Mutations in an antibody Fv designed against an SbtR-like domain

The target, a transcriptional regulator SbtR-like C-terminal domain-containing protein from Actinomycetota: MENLSATVEDLLATQPPARALRTWFLRLADLIRIKHGLGDALNTATARDVIDATYAPVLGAIRRLLDAGEQAGELRPGLDESDVLLLMGCLWRVPAGTAGKAQADRLIDTVIHALRPA

The starting Fv: VH: EVQLVESGGGLVQPGGSLRLSCAASGFTFSDYYIHWVRQAPGKGLEWVASISTSSGSTSYADSVKGRFTISADTSKNTAYLQMNSLRAEDTAVYYCARSKKGGGFGLEPPRGFDYWGQGTLVTVSS VL: DIQMTQSPSSLSASVGDRVTITCRASQSIAILLAWYQQKPGKAPKLLIYSASTLQSGVPSRFSGSRSGTDFTLTISSLQPEDFATYYCQQLYDSDSYTFGQGTKVEIK

In silico complex, binder last:
């Protein structure tokens, strides 16, 4: 979880902000699908606590990416990080495998396009 | 019917100890976090401690770290606050409260403290 | 620690008035703010969480909003049962869960 926050600065150093946002969310979605797709019932209660603790750091990371995008003119100003997280929630509802990955790519490209300046 | 019933408050001298209990009923205990919040007479609310009823993970306000211990017994649906080395500034009504855990799929915002007990008074005085 | 500053400390209002209470966080807490109502001798009652989401059973005259680190609780038309003390609470940092100092709403 701290690794997701730490990678924001690495992504921004190597990619334009809108692309960094794309890459970051695809990594988050992969992490969430792995944690939830394991089918280990004995770990479900612990997983709830870990996921709950992740929410605030994830919003902080999104805020950083959105600010960078606004500053670079790639994303519109005034985006609420909690709205962006809700929109991106579709990424961890796609099925596993190749078809789900293709669907996730289409979905995130649609969402990123919608976040661009008018 | 949801209930949280605090007990164990009373008068204690500085340096003394008390153990508070929060007996829960009417809901699935493991679906909630349990919190202690205190309110000194005529003053505002101060968060004291929190515990996850499933993992046992805890957190504490700086003002009570090292002196207070929150715990839970899931077989009794009861949370506890062990208060040691009590000070006059610990005088307050102590509430227990709950907040709902996320469903475990996707990221959900932390919920507020949606149910509170009636409180138990702790008075620390010589 | 994240400090939560409420204003005003108290206000007097009449039934039917629009009442606005503000809460400012000392740093970003995103939307992770709750509002509570407390009547004398009673436990607090949750009104709003996530800055603007109404708790089940809370009348629609209560609303919350966010602008950056500034949060507002609004009562659109004050009712006799709304005379109470109101608290905000940040839920961003689970190691501090800081409350504001409270705002007392009194009968004019």
């Amino acid at each position: 979880m701290e690794n997701l926050s730490a990678t924001v600065e690495d992504l921004l150093a190597t990619q334009p902000p809108a692309r960094a946002l794309r890459t970051w969310f695809l990594r988050l979605a992969d992490l969430i699908r792995i944690k939830h797709g394991l089918g280990d019932a004995l770990n479900t209660a612990t997983a709830r606590d870990v996921i709950d603790a992740t929410y605030a750091p994830v919003l902080g990371a999104i805020r950083r990416l959105l600010d960078a995008g606004e500053q670079a003119g790639e994303l519109r100003p005034g985006l609420d990080e909690s709205d962006v997280l809700l929109l991106m929630g579709c990424l961890w509802r796609v099925p596993a495998g190749t078809a789900g990955k293709a669907q996730a790519d289409r979905l995130i490209d649609t969402v990123i396009h919608a976040l661009r300046p008018a | 019917e949801v209930q949280l019933v605090e007990s164990g408050g009373g008068l204690v001298q500085p340096g003394g100890s008390l153990r508070l209990s929060c007996a829960a009923s009417g809901f699935t205990f493991s679906d909630y976090y349990i919190h202690w919040v205190r309110q000194a007479p005529g003053k505002g609310l101060e968060w004291v401690a929190s515990i996850s009823t499933s993992s046992g993970s805890t957190s504490y306000a700086d003002s009570v770290k090292g002196r207070f211990t929150i715990s839970a017994d899931t077989s009794k649906n009861t949370a506890y606050l062990q208060m040691n080395s009590l000070r006059a500034e610990d005088t307050a009504v102590y509430y227990c409260a709950r907040s709902k855990k996320g469903g475990g799929f996707g990221l959900e915002p932390p919920r507020g403290f949606d149910y509170w007990g009636q409180g138990t008074l702790v008075t620390v005085s010589s | 620690d994240i400090q939560m500053t409420q204003s005003p400390s108290s206000l007097s209002a009449s039934v039917g008035d629009r009442v606005t209470i503000t809460c400012r966080a000392s740093q970003s807490i995103a939307i992770l703010l709750a509002w509570y109502q407390q009547k004398p001798g009673k436990a607090p009652k949750l009104l709003i969480y996530s800055a603007s989401t109404l708790q089940s059973g809370v009348p629609s005259r209560f609303s919350g909003s966010r602008s950056g680190t500034d949060f507002t609780l609004t009562i659109s038309s004050l009712q006799p049962e709304d005379f109470a003390t109101y608290y905000c609470q940040q839920l961003y940092d689970s190691d501090s869960y800081t409350f504001g100092q409270g705002t007392k709403v009194e009968i004019k």

The site was mostly helical, with a charged patch (Arg48, Asp49, Asp52), a largely nonpolar surface (Ile32, Tyr55, Ala56, Val58, Leu59, Trp92) and a polar edge (Asp80, Glu81, Ser82). Initially, the heavy-chain loops met the charged patch, CDR-H3 and the light chain shared the nonpolar surface, and the light chain covered the edge. Antibody residues are prefixed H: or L: and numbered sequentially along each chain; target residues have no prefix. All structures and binding outcomes here were computed, and none was measured.

In trial 1, with H:Ser30→Lys in place, predicted binding stayed about level. Both side chains only grazed Arg48, suggesting a peripheral CDR-H1 position. Elsewhere, H:Phe105 lost its packing on Trp92. The starting design remained the running best.

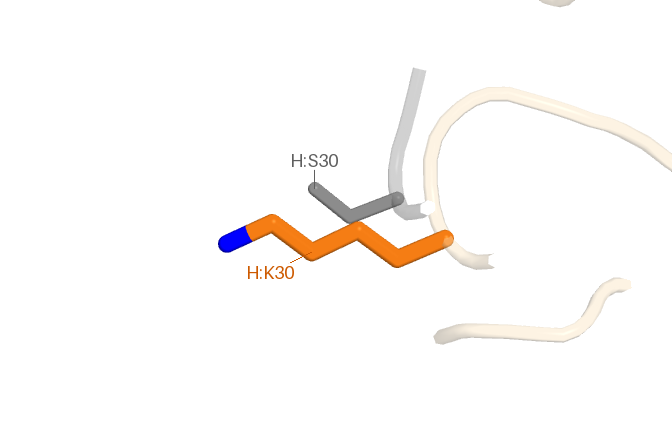
H:Ser30→Lys, with the old side chain gray and the new one orange; target residues, blue in these close-ups, are too distant to appear. Dashes in these pictures mark polar contacts in a single prediction; the description keeps to bonds found in a majority of the models.

Trial 2 combined H:Ser55→Lys + H:Gly104→Lys + H:Pro109→Val, and computed affinity fell far below the running best. No reliable pose emerged. H:Ser55 had hydrogen-bonded to Asp49, H:Gly104 had skimmed Arg48 and Ile51, and H:Pro109 had rested on Tyr55. A lost hydrogen bond or an altered CDR-H3 shape could have been responsible.

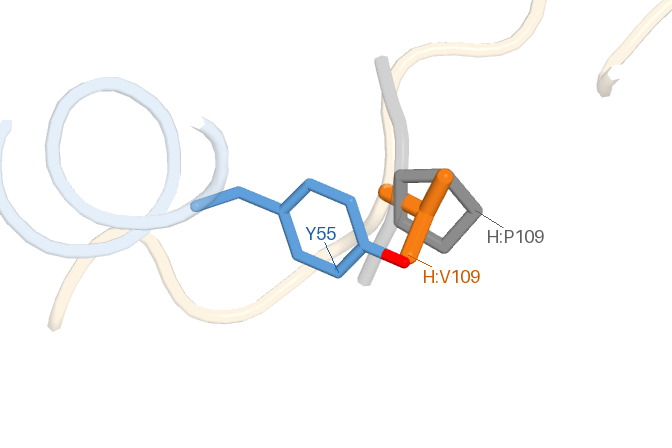
H:Pro109→Val beside Tyr55, overlaid on the earlier design's pose.

For the H:Ser55→Arg + L:Tyr92→Arg variant of trial 3, predicted affinity declined. H:Arg55 lay against Asp49 without the serine's hydrogen bond or a salt bridge, despite the complementary charge. L:Arg92 still packed on Ala56, but put a charge where an aromatic ring had met a nonpolar residue. L:Ala30 also lost contact with Glu81. Either mutation may have contributed.

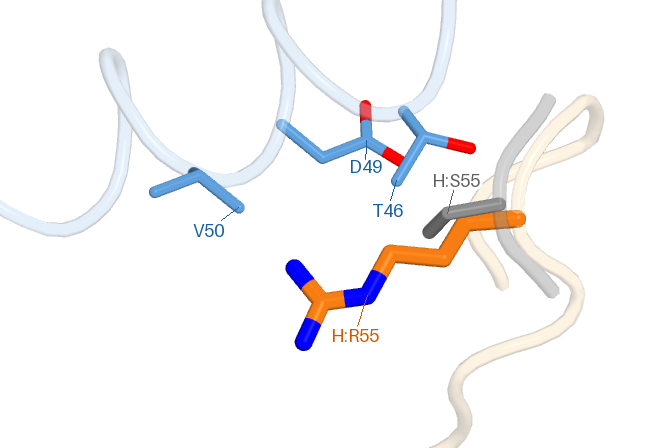
H:Ser55→Arg with Thr46, Asp49 and Val50.

Trial 4 introduced H:Gly103→Glu + H:Gly104→Phe + H:Glu108→Tyr and was predicted to bind more loosely than the running best. These CDR-H3 positions stayed marginal: 103 near Arg48, 108 near Tyr55, and 104 near Ile51, now brushing His36 instead of Arg48. H:Phe105 came off Trp92. The added bulk gained no firm contact, and replacing the glycines may have constrained the loop.

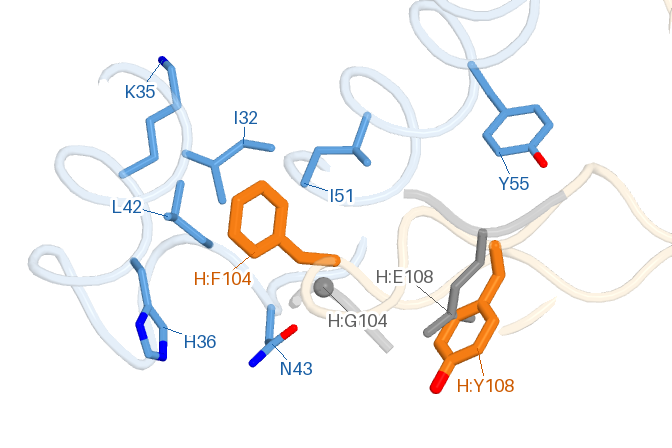
H:Gly104→Phe and H:Glu108→Tyr, with target residues including His36, Ile51 and Tyr55.

Swapping in H:Ser52→Met in trial 5 left a much weaker predicted binder. The complex could not be modelled with confidence. This CDR-H2 serine had hydrogen-bonded to Asp49; methionine lacks the hydroxyl and was probably too long for the space.

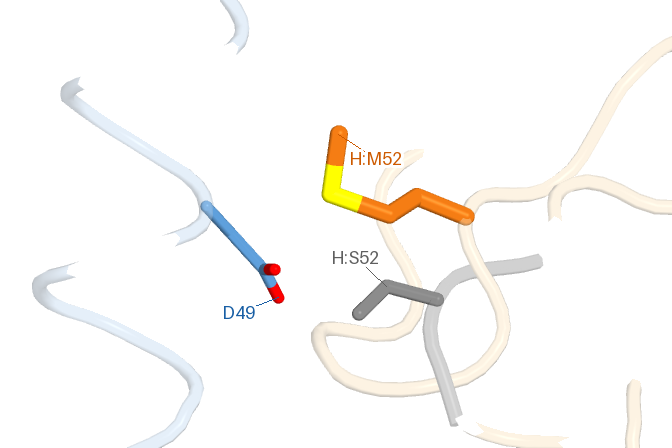
H:Ser52→Met next to Asp49.

With H:Lys101→Leu + L:Asp95→Glu in place in trial 6, predicted binding rose. H:Lys101 had formed a salt bridge with Asp49, whereas leucine packed on Arg48 and Asp49 and hydrogen-bonded to Arg48 through its backbone. Nearby, H:Ser54 gained a hydrogen bond to the Arg48 backbone, H:Ser52 packed on Asp49, and H:Tyr33 traded its Asp49 hydrogen bond for packing. H:Tyr33 lost its packing on Asp52, as did H:Phe105 on His36. Position L:95 made no stable contact in either form, so a closer fit around the leucine seemed the likelier cause, though it was not isolated. Both mutations were carried forward.

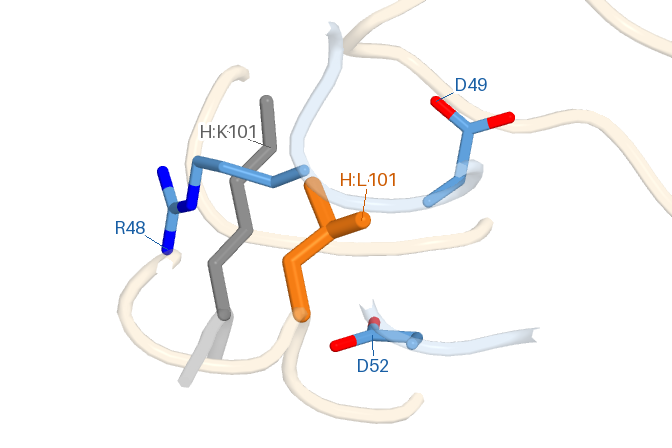
H:Lys101→Leu with Arg48, Asp49 and Asp52.

In trial 7, L:Tyr92→Trp improved on the running best in computed affinity. Both CDR-L3 side chains packed on Ala56, while L:Leu32 gave up its own contact there. The larger ring plausibly covered this small nonpolar residue more fully, which would also fit the earlier decline of the variant carrying arginine. The mutation was kept.

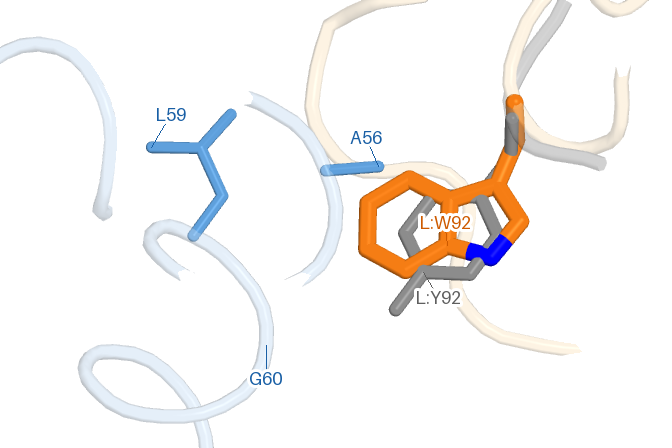
L:Tyr92→Trp with Ala56, Leu59 and Gly60.

For the H:Leu107→Ile variant of trial 8, predicted affinity dropped. In the running best, this CDR-H3 leucine sat against Ile32, Val58 and Trp92. Isoleucine kept Ile32 and Val58, lost Trp92, and reached Leu28, Tyr55 and Leu85. Wider contact thus did not help; branching nearer the backbone may have suited the pocket or loop less well.

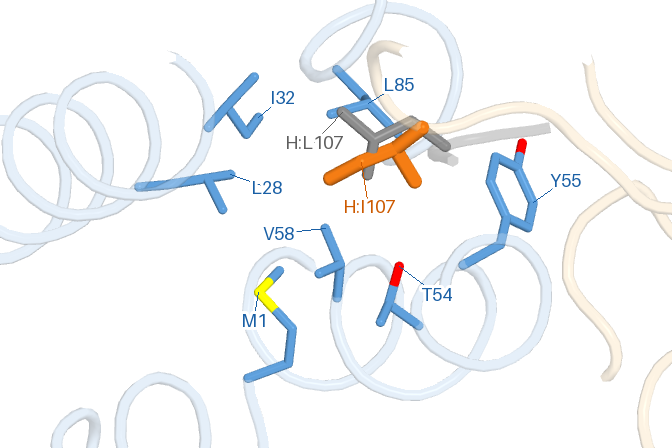
H:Leu107→Ile among target residues including Leu28, Ile32, Tyr55, Val58 and Leu85.

Trial 9, H:Ser30→Arg + H:Tyr33→Phe + H:Gly102→Leu, was predicted to be far looser than the running best. Its pose was uncertain. H:Ser30 had only grazed Arg48, but phenylalanine removed the hydroxyl that bonded to Asp52, and leucine added bulk where the glycine backbone had bonded to Arg48 and Asp52. The latter changes were the likelier causes, given that position 30 had tolerated lysine.

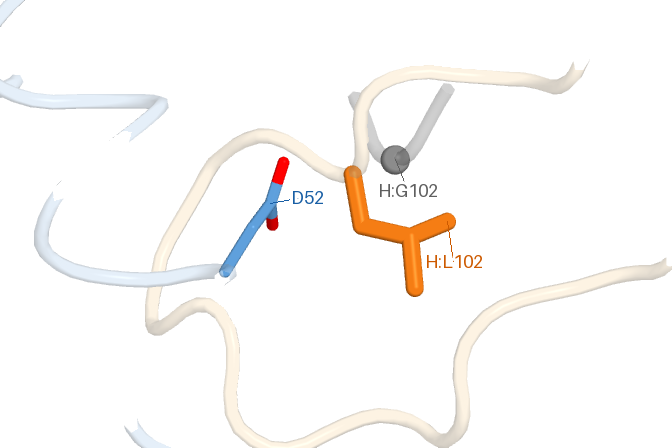
H:Gly102→Leu next to Asp52.

Swapping in H:Ser57→Asn in trial 10 left a binder predicted to be about equally good. Serine had scarcely reached Asp49, and asparagine hydrogen-bonded to it. Another bond to this already well-attended carboxylate apparently added little, and the mutation was not kept.

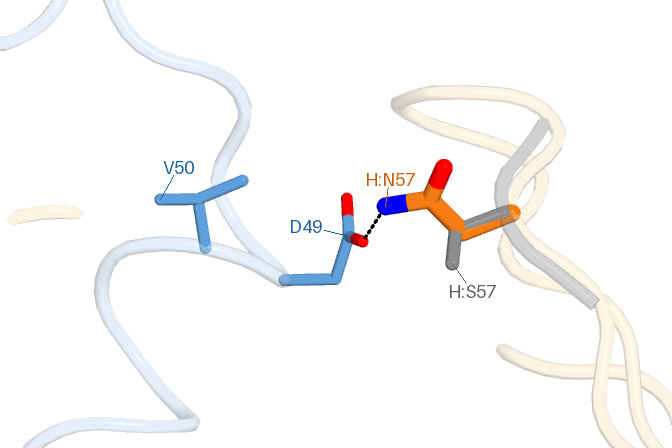
H:Ser57→Asn with Asp49 and Val50.

With H:Gly102→Asp in place in trial 11, predicted binding fell sharply. No dependable pose was found. Aspartate would bring a negative charge near Asp52, but the similar result for the variant carrying leucine suggested a broader constraint: the backbone bonds to Arg48 and Asp52 may leave no room for a side chain.

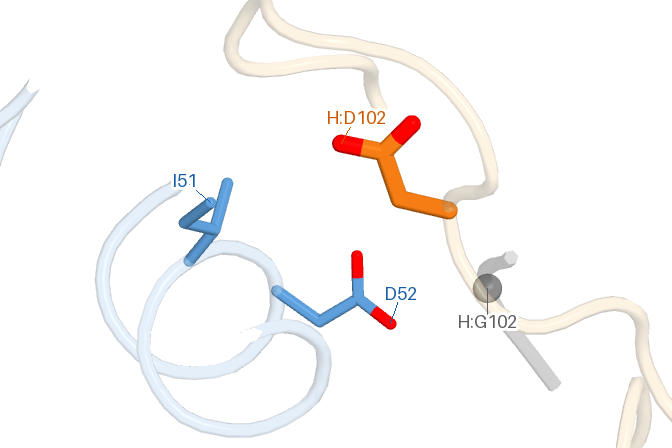
H:Gly102→Asp with Ile51 and Asp52.

In trial 12, H:Glu108→Gly brought a large decline from the running best in computed affinity. The binder could not be placed reliably. The glutamate had only brushed Tyr55, so its contacts did not explain this. Glycine may have loosened the loop between H:Leu107 and H:Pro109; the variant with tyrosine here had at least retained a pose.

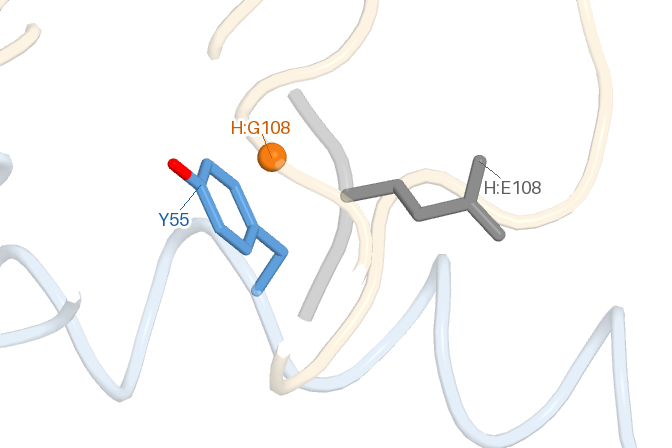
H:Glu108→Gly near Tyr55.

For the H:Pro109→Trp + L:Leu32→Tyr variant of trial 13, predicted affinity declined steeply. The binding geometry was unresolved. Both original residues had packed on Tyr55, from CDR-H3 and CDR-L1 respectively. Larger aromatic side chains may have crowded it, or the loop may have needed the proline's rigidity.

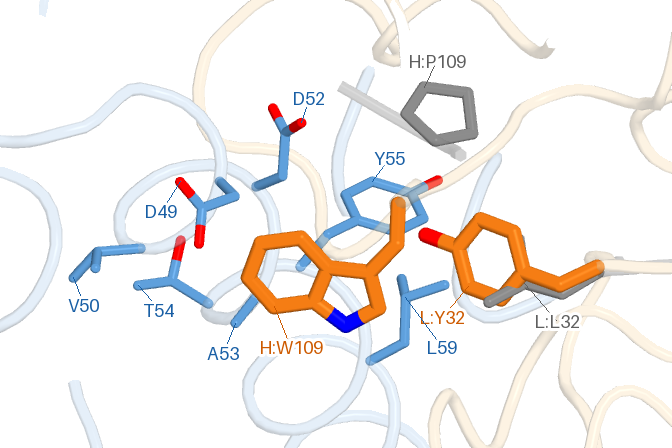
H:Pro109→Trp and L:Leu32→Tyr overlaid on the earlier design's pose, with target residues including Asp52, Tyr55 and Leu59.

Trial 14, H:Lys100→Ala + H:Phe105→Asn + L:Ile31→Asn, was predicted to bind more tightly than the running best. Alanine removed a positive charge close to Arg48 and made no lasting contact itself. Position H:105, by then only grazing Lys35 and Ile51, retained a faint contact with Ile51. In CDR-L1, L:Asn31 hydrogen-bonded to Ser82, where isoleucine had merely packed. L:Leu32 gained packing on Leu59, while H:Leu101 lost its backbone bond to Arg48. Reduced repulsion and a polar partner for Ser82 were both plausible, inseparable explanations. All three mutations were carried forward.

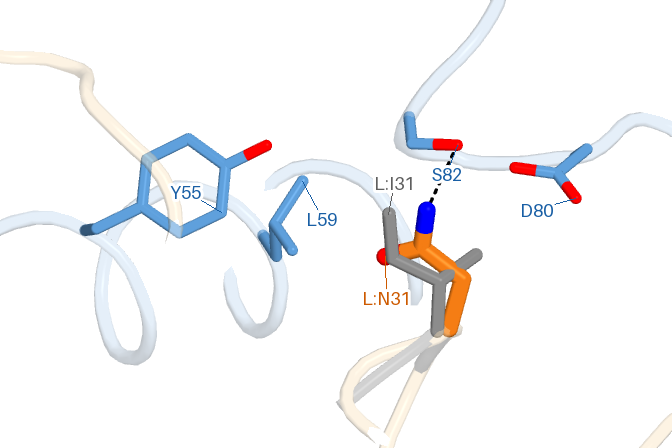
L:Ile31→Asn with Tyr55, Leu59, Asp80 and Ser82.

Swapping in H:Leu107→Met + H:Pro109→Asp in trial 15 left a far weaker predicted binder. No trustworthy pose was obtained. A more flexible side chain replaced the leucine against Ile32, Val58 and Trp92, and a carboxylate replaced the proline ring on Tyr55. Either could have disturbed this nonpolar packing.

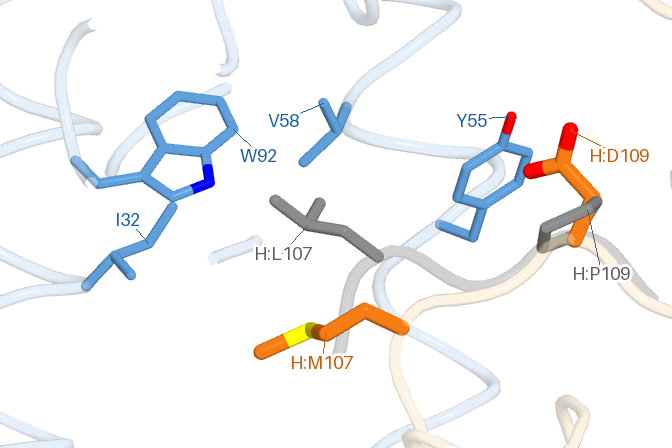
H:Leu107→Met and H:Pro109→Asp overlaid on the earlier design's pose, with Ile32, Tyr55, Val58 and Trp92.

The best design overall was that of trial 14, carrying H:Lys100→Ala + H:Lys101→Leu + H:Phe105→Asn + L:Ile31→Asn + L:Tyr92→Trp + L:Asp95→Glu. It was predicted to bind far better than the start, with a confidently modelled interface.

Its sequence: VH: EVQLVESGGGLVQPGGSLRLSCAASGFTFSDYYIHWVRQAPGKGLEWVASISTSSGSTSYADSVKGRFTISADTSKNTAYLQMNSLRAEDTAVYYCARSALGGGNGLEPPRGFDYWGQGTLVTVSS VL: DIQMTQSPSSLSASVGDRVTITCRASQSIANLLAWYQQKPGKAPKLLIYSASTLQSGVPSRFSGSRSGTDFTLTISSLQPEDFATYYCQQLWDSESYTFGQGTKVEIK

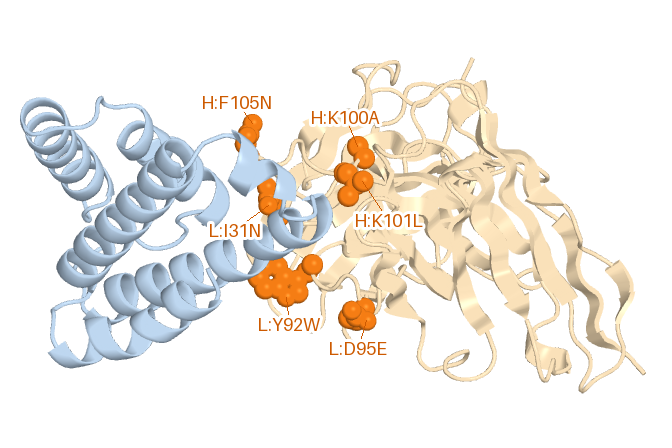
The final complex, with the target pale blue, the binder pale orange and side chains that differ from the start as orange spheres.

At the charged patch, the predictions favored close fit and neutral hydrogen bonding: small hydroxyl residues at H:52, H:54 and H:55, tyrosine at H:33 for Asp52, glycine at H:102 and leucine at H:101, with H:Asp31 pairing with Arg48. On the nonpolar surface, they favored leucine at H:107, prolines at H:109 and H:110 against Tyr55, leucine at L:32 and tryptophan at L:92 over Ala56. At the edge, the best model had L:Asn31 bonded to Ser82 and framework L:Arg66 bridging Asp80 and Glu81, although close to Arg63.

The predictions argued against methionine at H:52, side chains at H:102, isoleucine at H:107 and glycine at H:108. On the less certain evidence of combined mutations, they also disfavored replacing H:Pro109, long basic residues at H:55 and a positive charge at H:100 beside Arg48.